Editing a minibinder against L-rhamnose mutarotase

The target was L-rhamnose mutarotase, an enzyme that interconverts the α and β forms of the sugar L-rhamnose.

Target sequence: METPQTGYQVKTYNVPVKRYCQTLDLRDSPELIAEYRKRHSQAEVWPEILAGIHEVGILEMEIYILGTRLFMIVEAPVDFDWDTAMARLNTLPRQQEWEEYMSILQQAAPGMSSAEKWRPMERMFHLYNT

The site lay mainly on two helical stretches of the target, P30 to R39 and E97 to L105, and their neighboring loops. It mixed hydrophobic residues (L32, W46, Y101, I104, L105) with charged ones (R27, E31, E35, K38, R39, E44, R94, E97, E100).

Starting binder: GLSREERIERVRPAVVANASMPIDEALAAIEEALPELRRIGEDHERVRFMIRLLEAFRPYLERQRAAQ

This is the structural model for those sequences.
Amino acid sequence: METPQTGYQVKTYNVPVKRYCQTLDLRDSPELIAEYRKRHSQAEVWPEILAGIHEVGILEMEIYILGTRLFMIVEAPVDFDWDTAMARLNTLPRQQEWEEYMSILQQAAPGMSSAEKWRPMERMFHLYNT
Amino acid sequence: GLSREERIERVRPAVVANASMPIDEALAAIEEALPELRRIGEDHERVRFMIRLLEAFRPYLERQRAAQ
Repeated sequence: METPQTGYQVKTYNVPVKRYCQTLDLRDSPELIAEYRKRHSQAEVWPEILAGIHEVGILEMEIYILGTRLFMIVEAPVDFDWDTAMARLNTLPRQQEWEEYMSILQQAAPGMSSAEKWRPMERMFHLYNT
Repeated sequence: GLSREERIERVRPAVVANASMPIDEALAAIEEALPELRRIGEDHERVRFMIRLLEAFRPYLERQRAAQ
């Protein structure tokens, strides 16, 4: 590898934290990929979306992209319940509107609802001792 | 009349056209929605957002139609 890799600083927390990792593909279109990047930029992301994510107790959300493939890491306290939090998030201001617009940019698996398009990933390896 | 917010909500279904619509219907809905959005006014943040989405989605749909 001749190009140095970028490392991203991570925040530390006063509480035990766990990770949820999910994947999703964007539609294979330069225009739609560019729009997705723009919609998640600091200048363009809706403040209501950020507020909702914080409200339900999410500590951090990062989305990585390679080609059309997205990889999302969500960090939350160990007592966080994903299903409860997502159900509550869906009731908060502008969240459903945002998801409807993002669905234009995202490739859904056949038969999936817009709410099911982010797919959980299994952790196949971890380094630390349990 | 209708408020700007009410006019926006009337157009929104066409904006969220997706793979569940036949491609020709989705393209027609986009062509009907864009003039109405411009008429409502691009000074409104939600209108600009929808216009940009439709303008990005249209070429994708056109390529999909050509590939059928």

This 68-residue minibinder faced the site with helix 3 and part of helix 1. No experimental data stand behind these structures or binding outcomes; all are predictions. Each trial was compared with the reference, the best design up to that point. Residues below are the binder's unless marked as the target's.

1. With Y60V, predicted binding weakened. On helix 3, Y60 had packed against target R27, S29 and L32, whereas valine reached only L32. R63 also lost its hydrogen bond to target S29. The ring probably covered a surface too broad for a small side chain, and the edit was dropped.

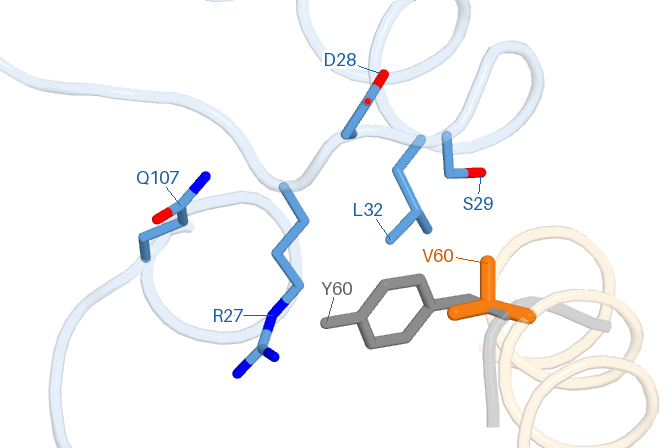
Y60V beside target R27, S29 and L32, with the old side chain gray, the new one orange and target residues blue. Here and below, any dashes link polar atoms that lie close in one sampled model; some don't hold up in repeat predictions, and the text doesn't count them.

2. R52W, F57W and Y60W together brought a large predicted loss. F57 and Y60 had both rested on target R27 and L32, while R52 lay near target K38 and R39. The variant could not be placed confidently. The tryptophans may have crowded helix 3's binding face, but none could be singled out.

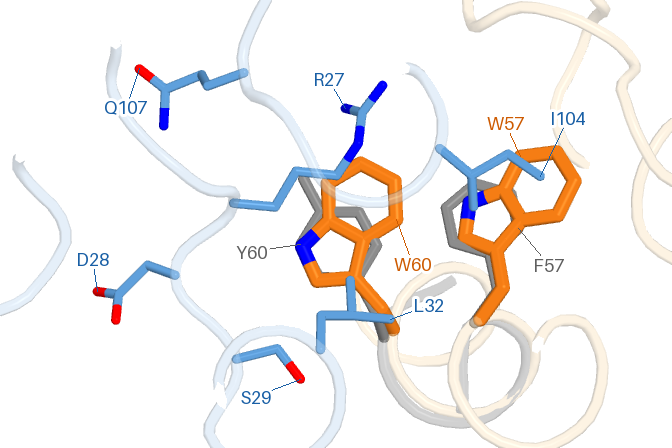
Y60W and F57W near target R27, S29, L32 and I104.

3. Computationally, the binder carrying F49S bound more favorably than the reference. The helix 3 phenylalanine had packed against target R39, W46 and Y101. Serine still touched Y101, hydrogen-bonded to R39 and made a backbone hydrogen bond with Y101, while R52 gained a salt bridge to target E44. A small polar residue apparently suited this partly charged spot, despite some lost packing nearby. F49S was carried forward.

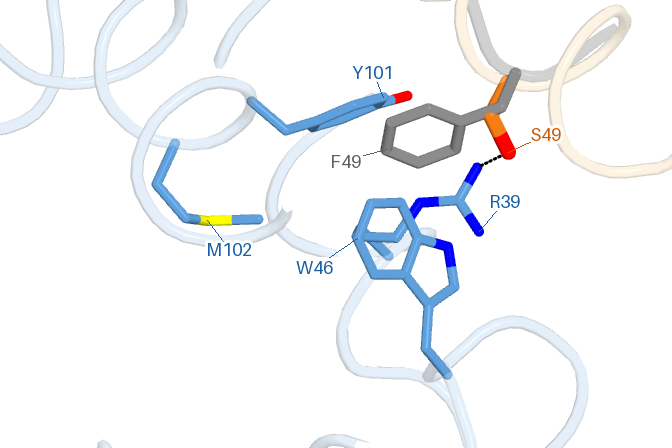
F49S among target R39, W46 and Y101.

4. E45P was predicted to reduce affinity. On helix 3, E45 had formed a hydrogen bond with target W46 and a salt bridge with target R94. Proline held no lasting contact, and S49 lost its bond to target R39. Either the missing carboxylate or proline's backbone constraint could have been responsible.

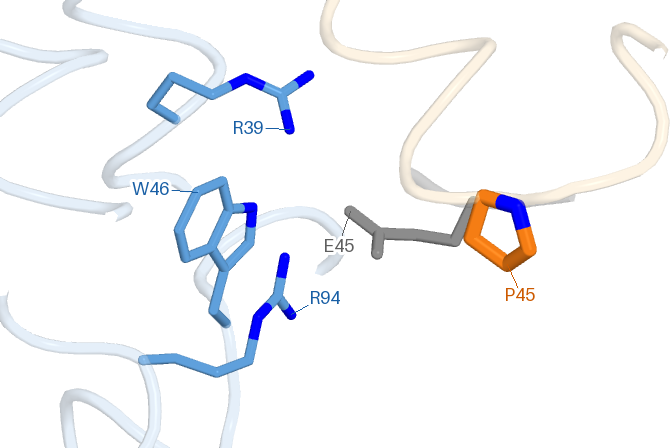
E45P near target R39, W46 and R94.

5. With A19K, S49Y and P59V in place, modelled binding was much weaker. K19, on helix 1, added packing against target S103, and V59 touched target E31 as proline had. Y49 restored aromatic packing on target R39 and W46 but lacked serine's side-chain hydrogen bond. E45 and R63 also lost their hydrogen bonds. This trial could not apportion the loss among the edits.

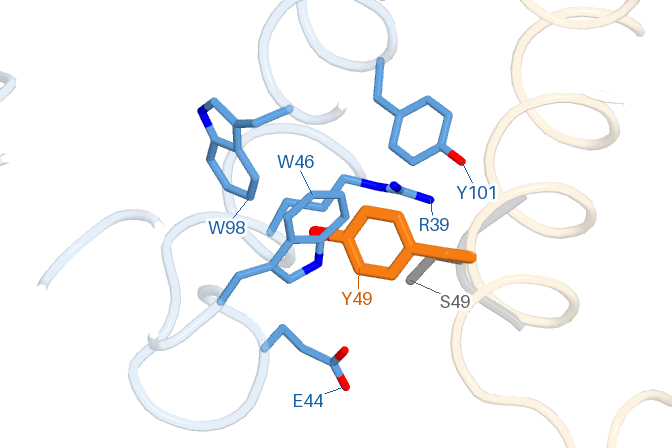
S49Y among target R39, W46 and Y101.

6. The combination of R46Q, R52H and Y60W weakened predicted affinity. Q46, on helix 3, gave up arginine's salt bridge to target E97. H52 traded a salt bridge with target E44 for a hydrogen bond to target K38, and W60 kept tyrosine's partners. The lost charge pairs may have mattered, although no edit was isolated.

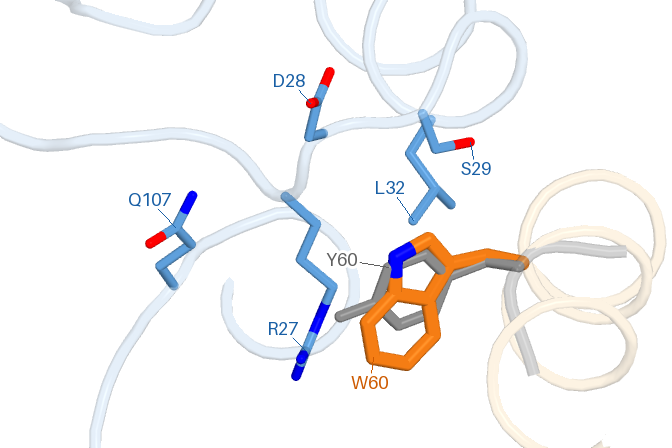
Y60W beside target R27, S29 and L32.

7. With P59E, computed binding weakened. P59, on helix 3, had packed against target E31, so glutamate set one negative charge beside another. Farther away, E45 lost its bonds to target W46 and R94, and R52 its bridge to target E44. Repulsion plausibly contributed, as might the removal of proline's backbone constraint.

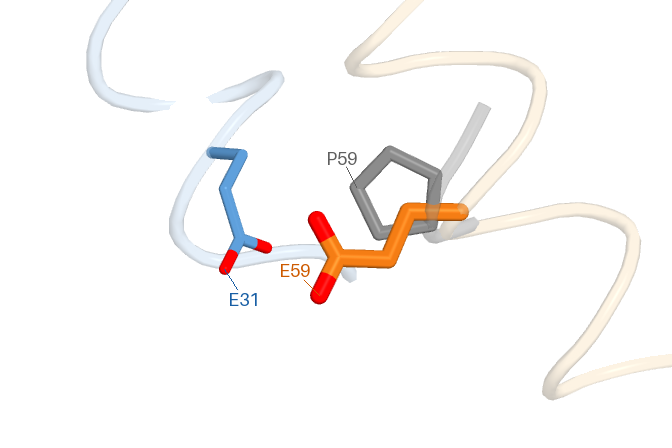
P59E next to target E31.

8. For V15Y, R52K and R63F, the predicted verdict was a large loss. Y15, on helix 1, found no lasting partner. K52 stayed near the positive target K38 without arginine's bridge to target E44, and F63 gave up the bonds to target S29 and E31. E45 and S49 lost polar contacts too. This broad erosion was a likely cause, though attributable to no single edit.

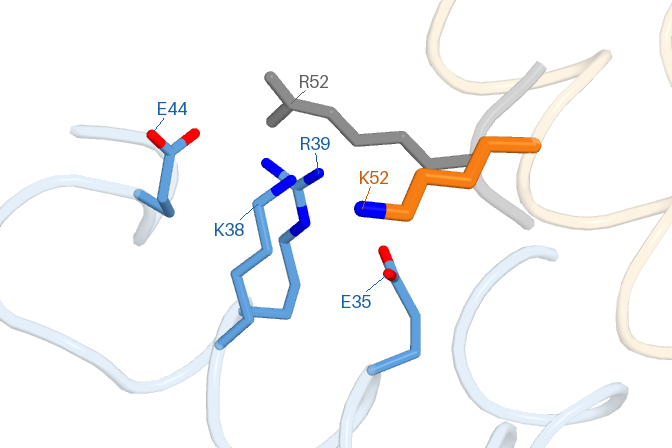
R52K near target E35, K38, R39 and E44.

9. In the calculations, the binder carrying E45A bound less well than the reference. As with proline, the links to target W46 and R94 vanished, along with S49's bond to target R39. Because alanine is comfortable in helices, the shared outcome pointed to the missing carboxylate. E45 stayed.

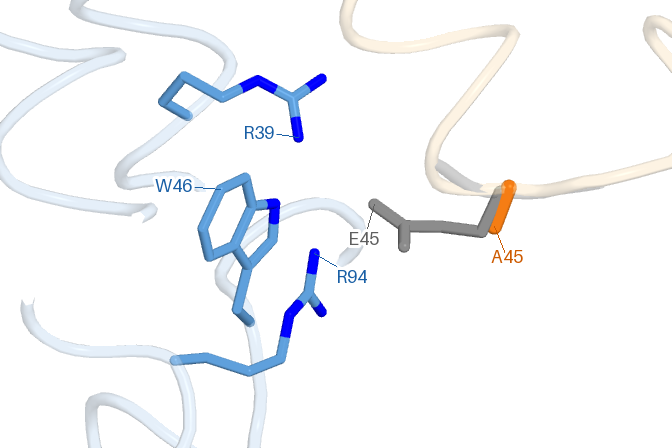
E45A near target R39, W46 and R94.

10. F57V was computed to reduce affinity sharply. Valine still touched target L32 and I104 but no longer reached target R27, and S49 lost its bond to target R39. New contacts from R46 and R52 did not compensate. Phenylalanine probably filled this largely hydrophobic space more completely.

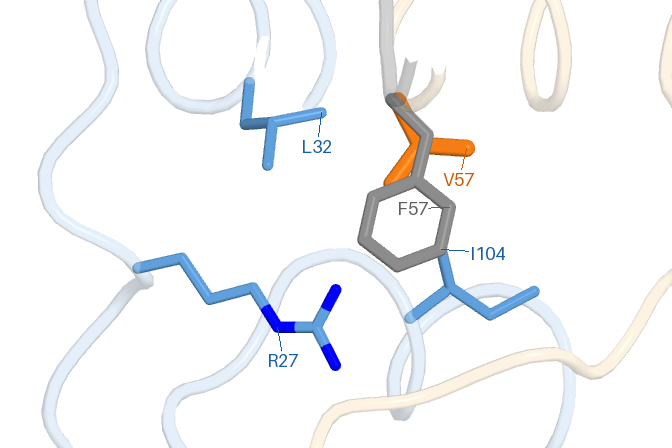
F57V among target R27, L32 and I104.

11. With N18W, R46Y and A56H in place, predicted binding was far weaker. Previously, N18 on helix 1 had grazed target I104, R46 had paired with target E97, and A56 on helix 3 had packed against target E31. No reliable arrangement emerged for the variant, so contacts could not explain the loss.

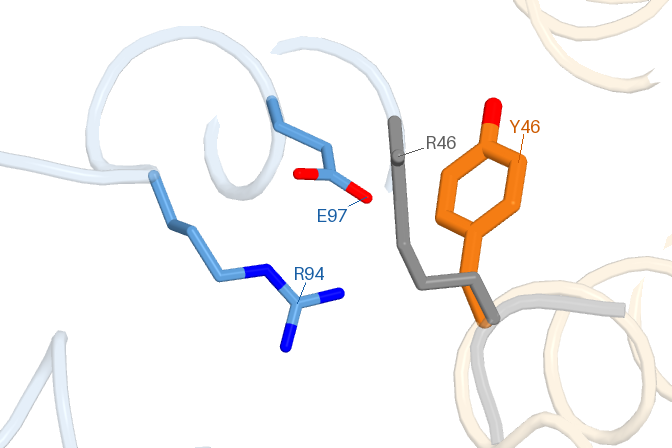
R46Y near target R94 and E97, with the variant overlaid on the earlier design's pose.

12. L53G greatly weakened modelled affinity. In the middle of helix 3, leucine had packed against target Y101, I104 and L105. Glycine offered only a backbone hydrogen bond to Y101. It probably left a hydrophobic cavity, and its flexibility may also have loosened the helix.

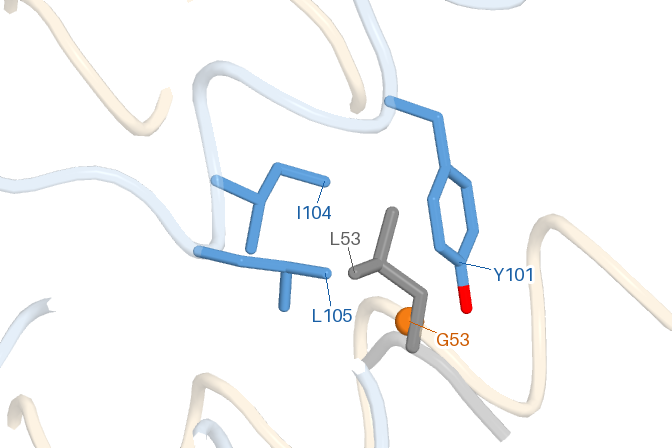
L53G facing target Y101, I104 and L105.

13. With R46Y alone, predicted binding held steady. Tyrosine packed against target E97, giving up arginine's salt bridge there but also removing a positive charge beside target R94. E45 and R52 gained bridges to target R39 and E35, respectively. These effects may have balanced, and R46 stayed. By itself, this edit did not account for trial 11.

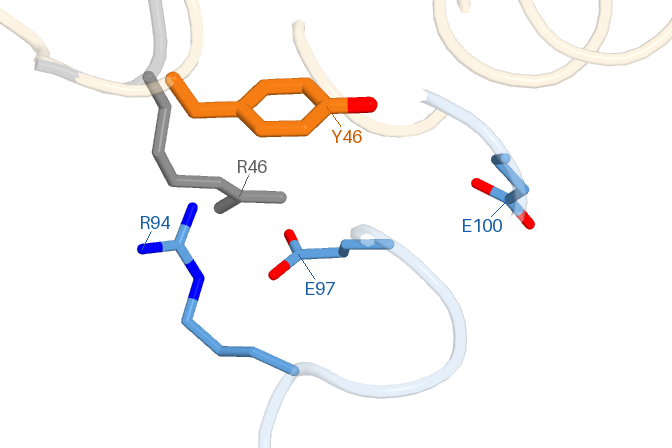
R46Y near target R94, E97 and E100.

14. V16I, A19K and A28P together gave a predicted gain. On helix 1, I16 packed against target E100 as valine had, while K19 exchanged packing on target I104 for glancing contact with target S103, S113 and S114. Position 28, on helix 2, had no steady target contact before or after. R46 gained packing on target E97, and S49 a hydrogen bond to target W46. No edit could be credited alone, and all three were carried forward.

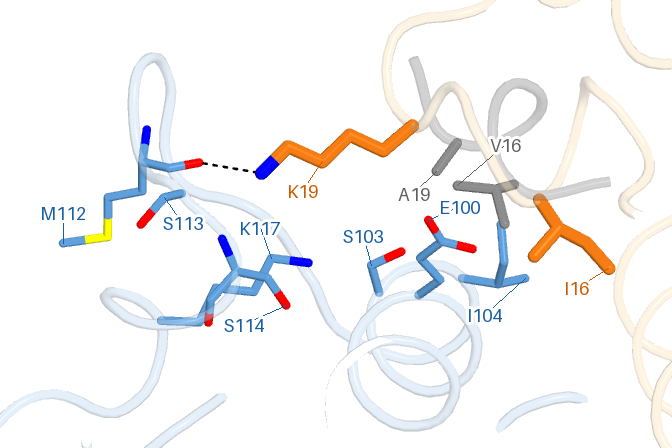
A19K and V16I near target E100, S103, I104, S113 and S114.

15. Computationally, the binder carrying P59V bound far less favorably than the reference. Valine still packed against target E31, but the hydrogen bonds from R63 to target S29 and from S49 to target W46 disappeared. Since both charged and uncharged replacements fared poorly, proline may have shaped this end of helix 3. The edit could also have contributed to trial 5's loss.

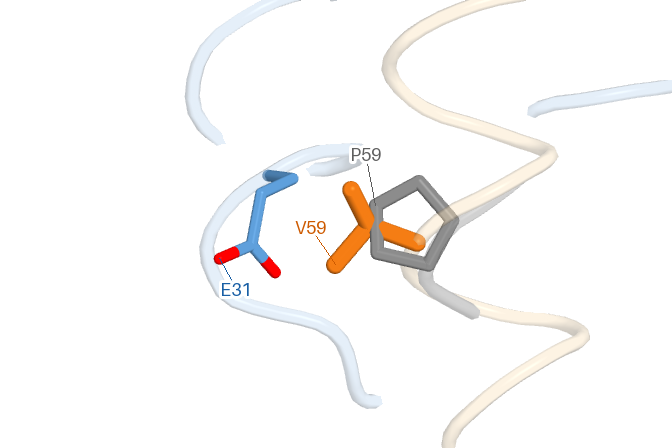
P59V next to target E31.

16. E45Q, F57G and Y60N were jointly predicted to reduce affinity severely. They removed the charge that paired with target R94 and both rings that lay on target L32. The modelled complex was too uncertain to assign new contacts, but the result agreed with the earlier single edits at these positions.

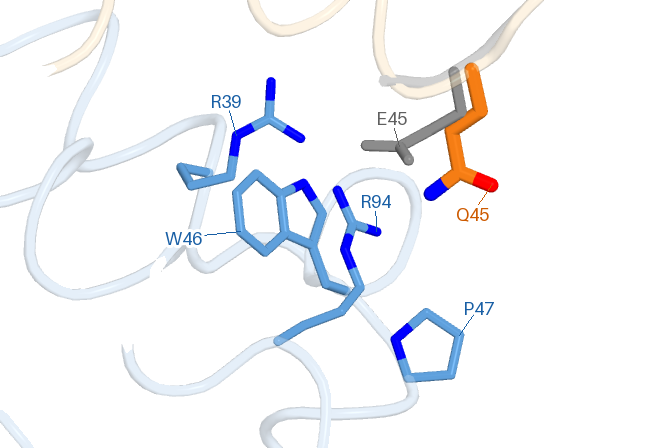
E45Q near target R39, W46 and R94, with the variant overlaid on the earlier design's pose.

17. With S20D in place, modelled binding was about the same. Neither residue at this helix 1 position kept contact with the target, which probably explained the tolerance. K19 picked up packing on target I104 and F57 on target R27, while S49 lost its bond to target W46. The edit was not kept.

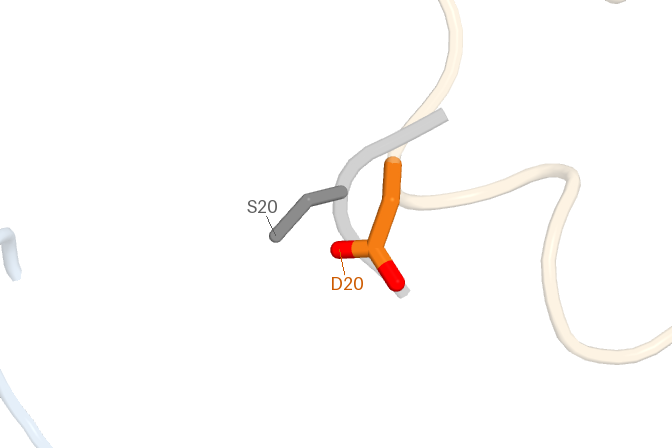
S20D, with no target residue close enough to be drawn.

18. N18T improved predicted affinity. Asparagine had no steady contact in the reference, and threonine only brushed target I104. Its neighbor K19, however, gained a hydrogen bond to target S103 and packing on I104, and R52 gained packing on target E35. The benefit may therefore have been indirect, through the seating of helix 1. N18T was carried forward.

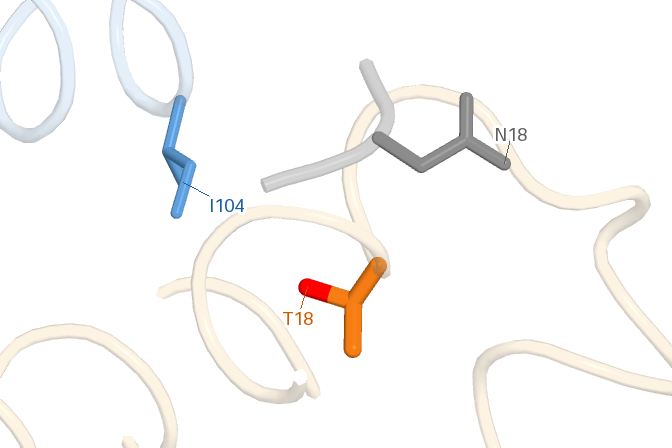
N18T near target I104, with the old binder overlaid on the new pose.

19. With R12S, predicted binding weakened. R12, on helix 1, had only skimmed target E100, and serine made no lasting contact. I16 and M50 gained packing on target Y101, but E45 lost its hydrogen bond to target W46, and S49 its backbone bond to Y101. So faint a direct contact did not clearly explain the loss. R12 stayed.

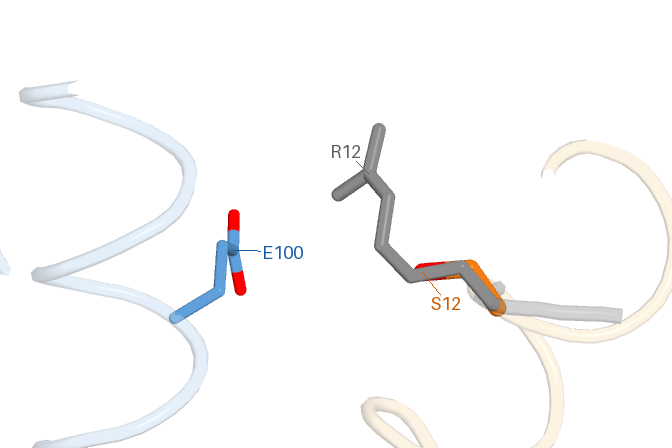
R12S near target E100.

The best design overall came from trial 18 and carried V16I, N18T, A19K, A28P and F49S. It had a confidently modelled interface and was predicted to bind far better than the start.

Final binder: GLSREERIERVRPAVIATKSMPIDEALPAIEEALPELRRIGEDHERVRSMIRLLEAFRPYLERQRAAQ

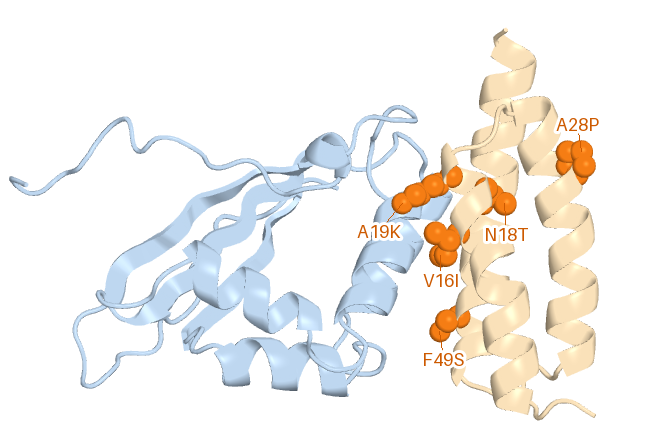
The whole final complex, with the target pale blue, the binder pale orange and side chains that differ from the start as orange spheres.

The predictions favored a binder whose helix 3 carried substantial hydrophobic side chains: L53 against target Y101, I104 and L105, and the rings of F57 and Y60 over target R27 and L32. Beside these, they favored a small hydrogen-bonding serine at 49, facing target R39 and Y101, an acid at 45 for target R39, W46 and R94, and proline at 59 beside target E31.

R52 paired with target E35 and E44, and R63 with target S29 and E31, although neither was tested alone. Position 46 accepted arginine or tyrosine. On helix 1, the predictions favored keeping R12 and placing threonine at 18, while I16 and K19 reached target E100, S103 and I104 without their own contributions being established.

The changes to avoid, by these predictions, were shrinking 53, 57 or 60, removing the acid at 45, replacing P59, and introducing several bulky residues at once.